# A two-helix minibinder against a Chloroflexota HU protein

This site on an HU family DNA-binding protein from Chloroflexota posed a problem of mixed chemistry. Aliphatic and aromatic side chains, spread across helices and strands, lay beside lysines and arginines. A binder had to cover the greasy surface without stranding charged groups away from water. Every structure and outcome here was computed, and none rests on a binding measurement.

Target sequence: MNHTQRIAHVARQRRYLTKALVREAVESYFEVLAEDISTGDWVDLPGIGKLQVIQEDANVELTSFGSNGQRVKRRVTRRLRTRIRLYDRFKVRCRNK

Starting binder: MSDSELIAEGLRMHIGALLESLALEKLKEAKGDKEARKEIMDAYKEALKYAAERIDEFMEALS

Predicted complex (target, then binder):
């Protein structure tokens, strides 16, 4: 179930729409969106464009040249790299506003 | 307007449309039940406010 389907799925759990249910639906939407993004694949934002977030290890390569070759493992600093590709139709809509 | 601001605006429009469609569906199911319809409209307004807050948080996490 993708993030765009999550809101409808949660709402189908109840006959009526309550404040608690809609907050859960919105939270679930972003939770699933974050999961989709975490794979590193391009994620479609319908009507908007595509988004890709790549986690890159921003290692400062520290090479220990001890006689036994022992490496001191540094904490890996994760860095997020965001790539965005907007649909032309969306850009036109925003320009005309 | 930056790509980031454009994404945020797009998310507001897209999620808003999904919530509106959901609210309309539930209003149709509630028919003339005044208490259910009021609860649905209150929930819809709350959802829009909450979504805007979560969109801002999401965009901040991407920066």
């Amino acid at each position: 179930m993708n993030h765009t389907q999550r809101i409808a799925h949660v709402a189908r759990q109840r006959r009526y729409l309550t404040k608690a249910l809609v907050r859960e639906a919105v939270e679930s939407y972003f939770e699933v969106l974050a999961e989709d993004i975490s794979t590193g694949d391009w994620v479609d934002l319908p009507g908007i464009g595509k988004l890709q977030v790549i986690q890159e290890d921003a290692n400062v390569e520290l090479t220990s040249f001890g006689s036994n070759g022992q490496r001191v493992k540094r904490r890996v600093t994760r860095r997020l790299r965001t790539r965005i590709r907007l649909y032309d139709r969306f850009k036109v809509r925003c320009r005309n506003k | 307007m930056s790509d980031s601001e454009l994404i945020a605006e797009g998310l507001r429009m897209h999620i808003g449309a999904l919530l509106e469609s959901l609210a309309l569906e539930k209003l149709k199911e509630a028919k003339g039940d005044k208490e259910a319809r009021k609860e649905i409209m209150d929930a819809y307004k709350e959802a829009l406010k909450y979504a805007a807050e979560r969109i801002d948080e999401f965009m901040e996490a991407l920066s």

The binder had 63 residues, forming two helices joined by a loop. Each mutant carried one mutation and was compared with the template, the best design up to that point. Only an improvement changed the template.

## The target's helical face

The mutation I15->V shortened a side chain on binder helix 1 that rested against target Y29 and F30. Introduced into the template, it produced a loss in predicted binding. The mutant had no reliable placement on the target, so one could only infer that the missing methyl group had helped seat this version of the binder.

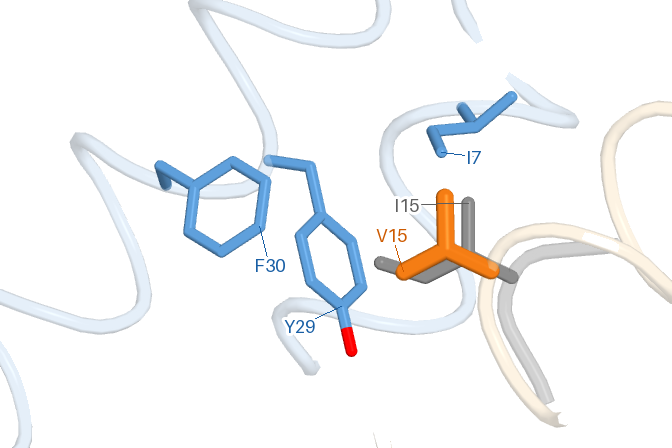
Binder I15->V beside target I7, Y29 and F30, with the old side chain gray, the new one orange and the target's residues blue. These views use one predicted model apiece and draw its polar contacts as dashes; some don't hold up in repeat predictions, and the text doesn't count them.

On helix 2, F58->Y added a hydroxyl to a ring nestled among target F30, L33, I37 and L51. With this mutation, the modelled association seemed to deteriorate sharply, and no trustworthy bound structure emerged. Those hydrocarbon side chains probably offered the hydroxyl neither room nor a hydrogen bond to replace the water it would lose.

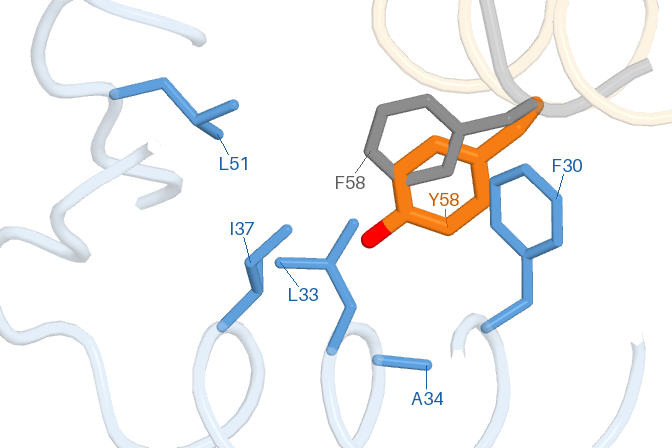
Binder F58->Y among target F30, L33, A34, I37 and L51.

Binder E46 lay against target K19 and formed a salt bridge with target R23. When E46->D was introduced, predicted binding was left essentially unchanged. Aspartate kept both interactions, suggesting that the shorter acid reached far enough. Binder L11 lost its contact with target I48, and binder K26 its hydrogen bond to the target A11 backbone, at no evident net cost.

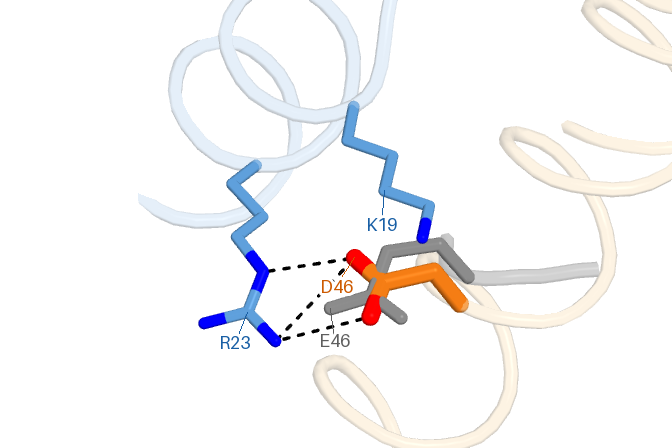
Binder E46->D with target K19 and R23.

## The start of helix 1 and the neighbouring helix

The mutation I7->L moved the branch point of a binder side chain that touched target L45, I84 and L86. Evaluated for its predicted effect on binding, it was strongly favorable, and this mutant became the template. Of those partners, leucine kept only I84. Binder D3 gained contact with target L86 and binder L62 packed against target T82, while binder L11 left target I48. These contacts did not explain so large a gain. Leucine suits helices better than isoleucine, and its shape may have let the binder settle more comfortably.

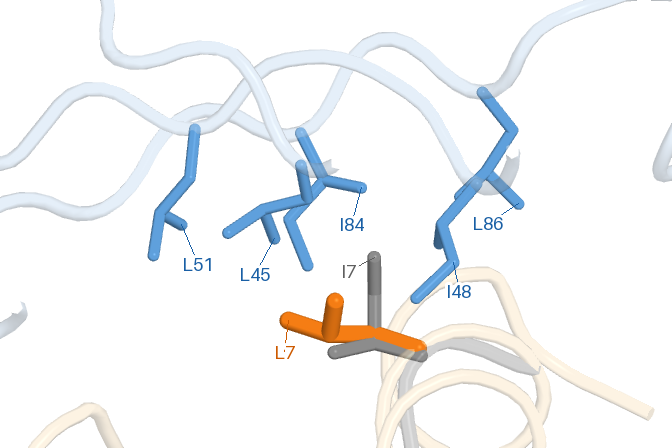
Binder I7->L with target L45, I48, L51, I84 and L86.

On helix 2, R54->Y replaced an arginine lying across target V26 and F30. It appeared detrimental to computed binding. Tyrosine kept those neighbours and added target E27, but binder F58 lost touch with target L51. The rigid ring may have disturbed packing one helical turn away, so a local gain had to be weighed against the whole interface.

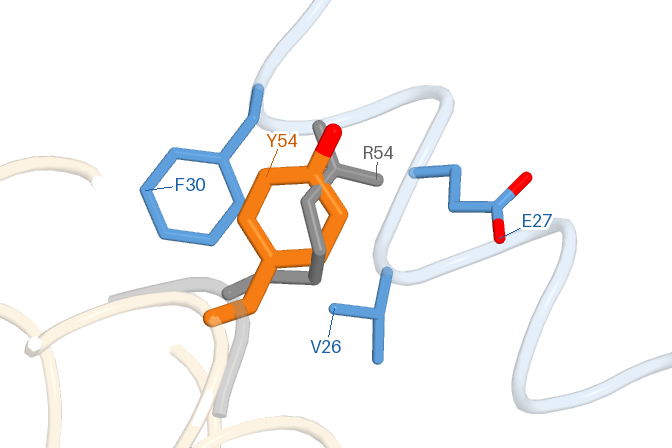
Binder R54->Y beside target V26, E27 and F30.

Back on helix 1, L6->V shortened a side chain that met target L86 and C94. In the template, it produced a large loss in predicted binding. Valine still reached target L86 but touched F90 in place of C94. Its shorter reach and weaker preference for helices were both plausible causes.

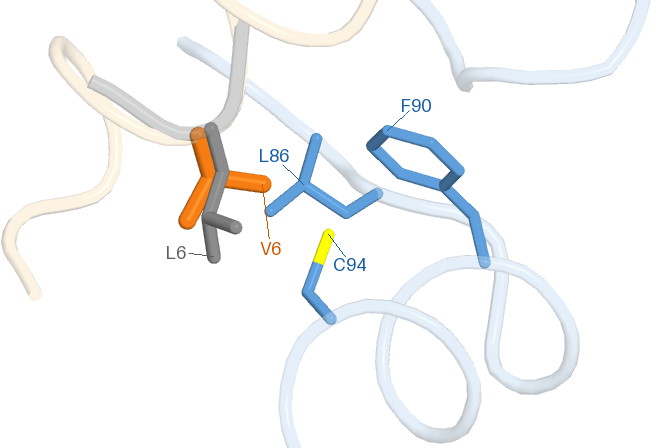
Binder L6->V with target L86, F90 and C94.

Next door, L7->K put a charge where binder leucine touched target I84. With lysine there, the modelled association seemed to deteriorate greatly, and the binder's position became uncertain. Burying an ammonium group among nonpolar side chains is expensive, which probably accounted for the result.

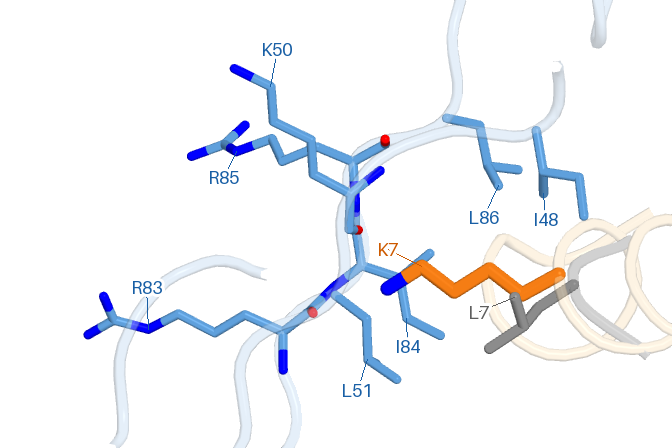
Binder L7->K, overlaid on the template's pose, near target I48, L51, I84 and L86.

## The middle of helix 2

Binder Y50 lay over target R23, V26 and E27, and hydrogen-bonded to E27. When Y50->A was introduced, predicted binding was weakened. Alanine only grazed target R23 and V26. Because ring and hydroxyl disappeared together, this mutant alone could not show which had mattered.

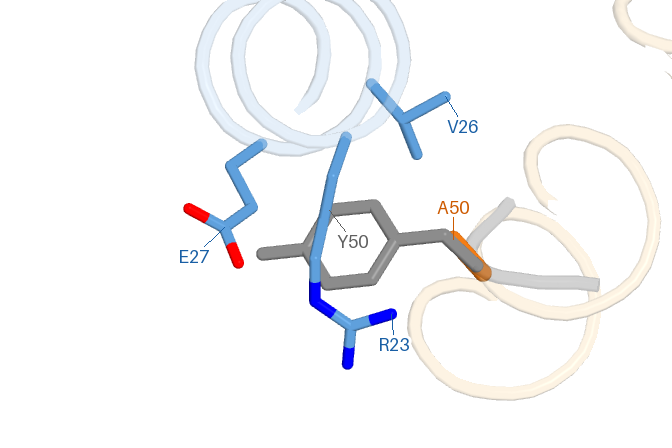
Binder Y50->A with target R23, V26 and E27.

The mutation Y50->F removed only the hydroxyl that bonded to target E27. Its computed effect on binding was neutral, and tyrosine stayed. Phenylalanine still covered target R23, V26 and E27, and binder H14 gained contact with target T4. Read beside the alanine mutant, this suggested that ring packing supplied most of the position's value, with the hydrogen bond dispensable.

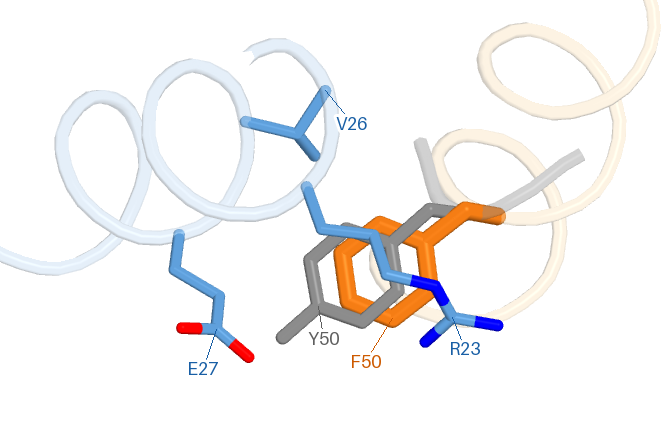
Binder Y50->F with target R23, V26 and E27.

One turn earlier, A47->K lengthened a small binder side chain facing target V22. It appeared severely detrimental to predicted binding, and no dependable complex was obtained. Alanine probably allowed the helices to approach closely, leaving no space for a long, charged replacement.

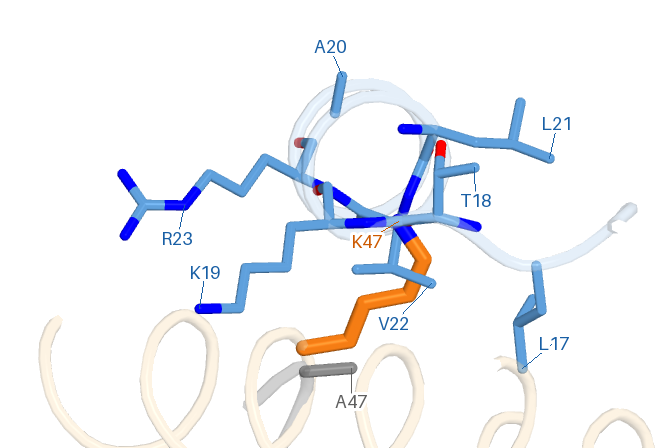
Binder A47->K, superimposed on the template's pose, beside the target stretch from L17 to R23.

## The loop and the edges of the site

In the binder's loop, D33->W replaced a residue with no consistent target partner. Placed in the template, it produced a large loss in modelled binding. Tryptophan found target I7 and A8, but the binder shifted and its E46 no longer packed against target K19. The new contact may have drawn the binder out of a better overall arrangement.

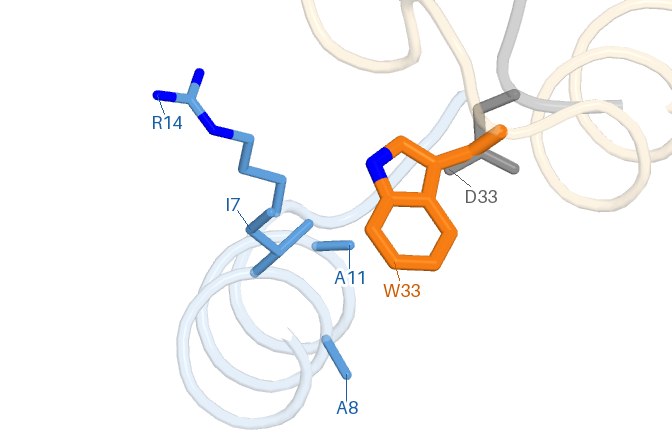
Binder D33->W with target I7, A8, A11 and R14.

Near the binder's C terminus, L62 touched target L51 and T82 and made a backbone hydrogen bond to T82. With L62->N, the predicted association seemed to deteriorate markedly, leaving no well-defined bound position. Asparagine has the same backbone groups, so the likelier cause was the exchange of a nonpolar side chain for an amide.

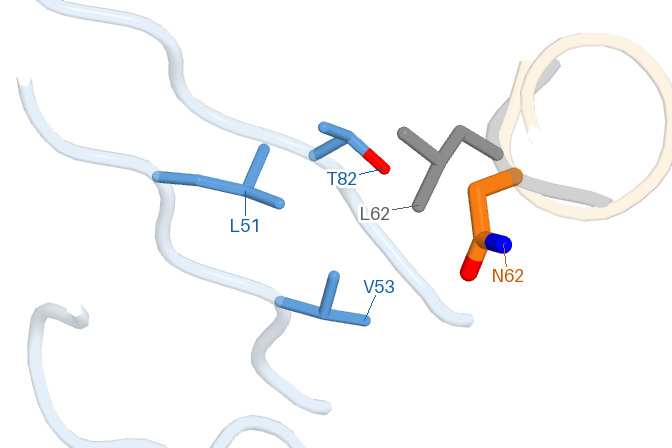
Binder L62->N beside target L51, V53 and T82.

On helix 1, L18 only brushed target Y29. When L18->I was introduced, computed binding stayed essentially the same, and leucine was retained. Isoleucine leaned against target I7. This lightly engaged position apparently accepted either hydrophobic shape.

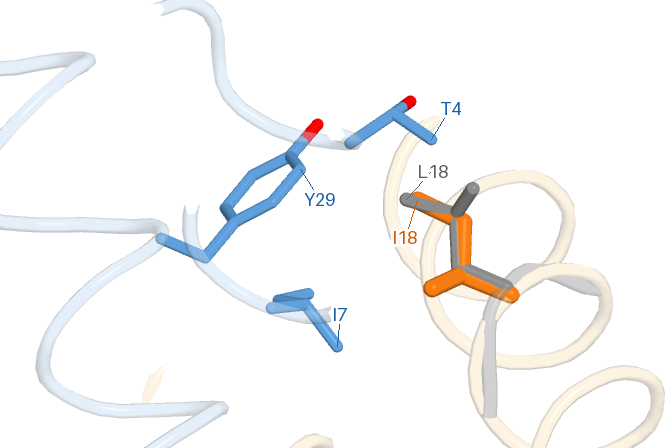
Binder L18->I with target T4, I7 and Y29.

Early in helix 2, E39->I replaced a glutamate in glancing contact with target L17. The predicted effect on binding was strongly unfavorable, and the mutant could not be placed with confidence. So faint an original contact did not explain this. Losing an acid near a basic stretch of the target, or destabilizing the helix, remained possibilities.

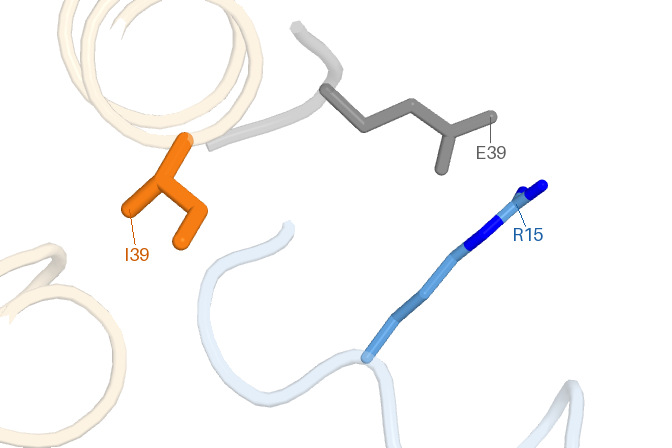
Binder E39->I, overlaid on the template's pose, near target R15.

## Helix 1 against the target's strands

The mutation D3->Y enlarged a binder residue resting on target I84 and L86. It appeared detrimental to modelled binding. Tyrosine kept both neighbours and added packing and a hydrogen bond to target K91, so the contacts gave no explanation. Aspartate often stabilizes a helix's N-terminal end, and that benefit may have been lost.

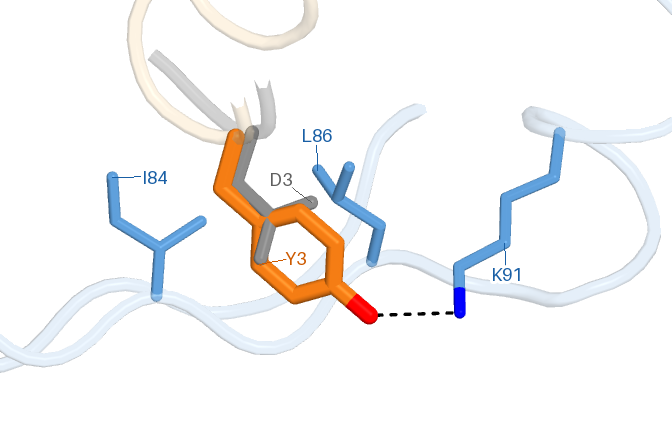
Binder D3->Y with target I84, L86 and K91.

With L7->Y, a phenolic ring replaced the binder leucine beside target I84. The change produced a large loss in predicted binding, with no credible docked arrangement. Tyrosine was probably too bulky or too polar. Alongside isoleucine and lysine, it suggested that this position was selective for shape as well as hydrophobicity.

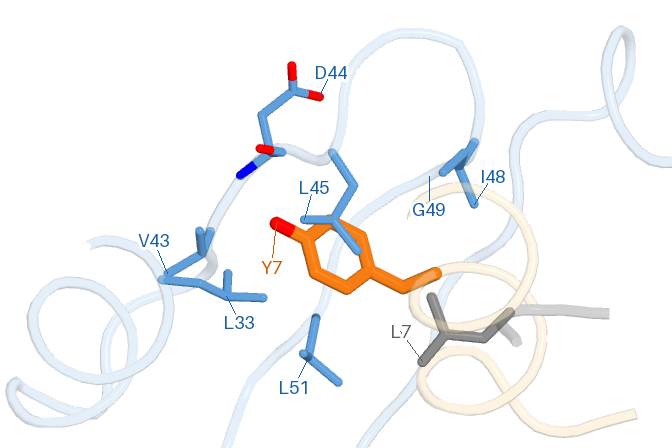
Binder L7->Y, superimposed on the template's pose, near target L33, V43, L45, I48 and L51.

## Around target F30

The mutation I15->V was made again, now in the template carrying L7, where binder I15 still touched target Y29 and F30. This time the modelled association seemed to improve, and the mutant became the template. Valine retained target Y29 but not F30. Only I7->L distinguished the two backgrounds, so the effect of position 15 apparently depended on position 7. Perhaps leucine had reseated helix 1 so that a smaller side chain fitted better.

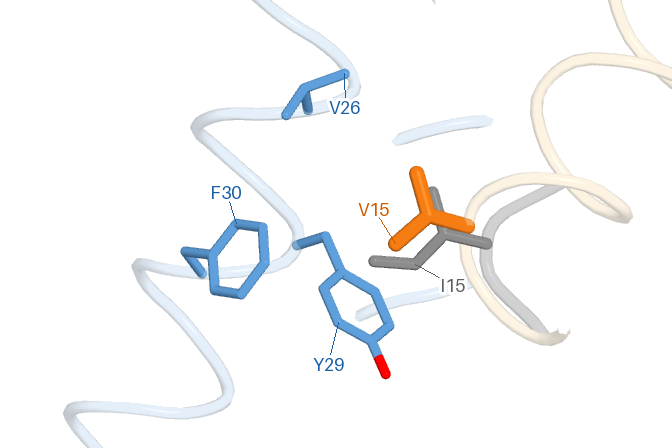
Binder I15->V beside target V26, Y29 and F30.

The mutation F58->I replaced the binder ring among target F30, L33, I37 and L51 with a smaller, branched group. When it was introduced, predicted binding was greatly weakened. Isoleucine reached only F30, and binder R54 lost contact with target V26. Together with the tyrosine result, this implied a pocket that needed phenylalanine's reach without an added hydroxyl.

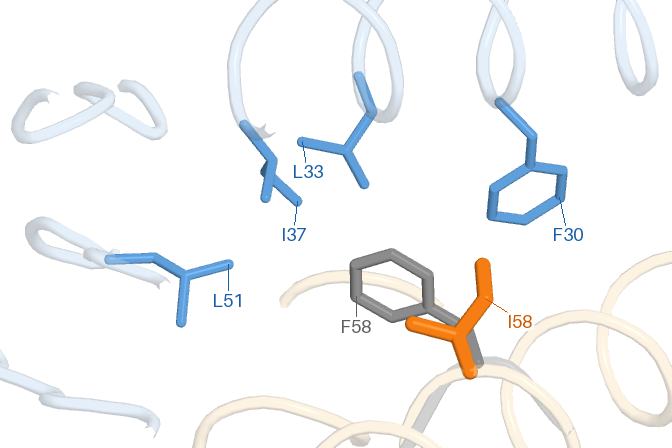
Binder F58->I with target F30, L33, I37 and L51.

The mutation I55->T made a binder residue packed against target F30 smaller and more polar. Its computed effect on binding was favorable, and it was carried forward. Threonine scarcely met F30, but binder L7 gained target L51, binder L11 gained target L33, and binder V15 gained target V26, while binder A43 lost target T18. Less bulk on helix 2 may have let helix 1 pack more closely.

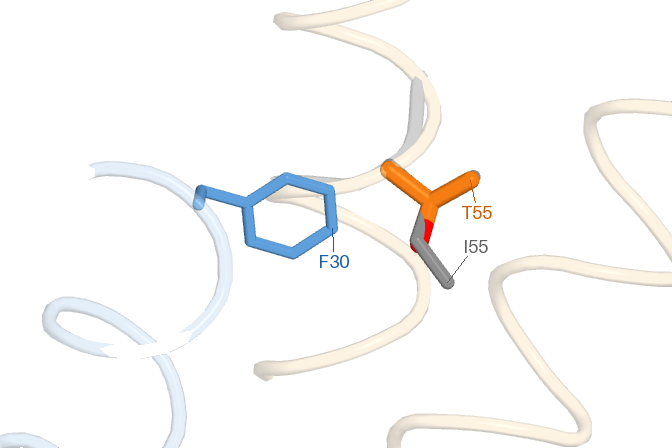
Binder I55->T beside target F30.

## The interface as a whole

The best design combined I7->L, I15->V and I55->T. It was predicted to bind far better than the start, with a confidently modelled interface.

Final binder: MSDSELLAEGLRMHVGALLESLALEKLKEAKGDKEARKEIMDAYKEALKYAAERTDEFMEALS

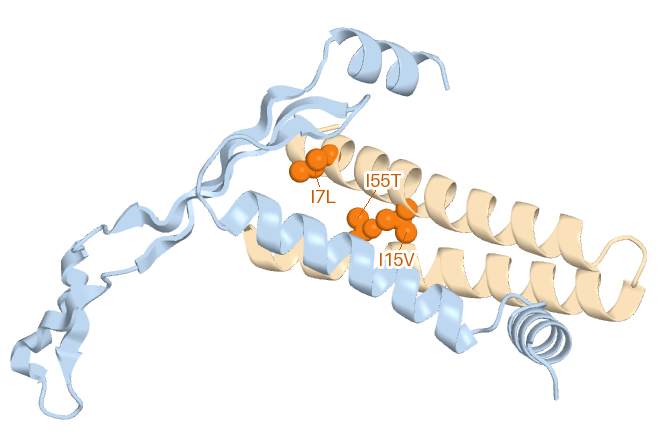
The final complex, with the target pale blue, the binder pale orange and the side chains changed from the start as orange spheres.

The predictions favored a well-fitted nonpolar surface at both ends of the binder chain. On helix 1, that meant leucine at 6 against target L86 and C94, and leucine at 7 against target L51 and I84. On helix 2, it meant phenylalanine at 58 among target F30, L33, I37 and L51, and leucine at 62 against target L51, V53 and T82.

Between those anchors, the predictions favored alanine at binder position 47, an aromatic ring at 50 and arginine over tyrosine at 54. Valine at 15 was favored once binder L7 was present, as was threonine at 55 in that combined background. Either acid served at 46. The acids at 3, 33 and 39 were predicted to fare better than their bulkier or greasier replacements, and binder D33 paired with target R15 in the final model.

The predictions argued against charged or polar groups at the nonpolar anchors, against shortening those anchors, and against bulk added merely for extra contacts. What they favored was a side chain that let both helices fit the target together.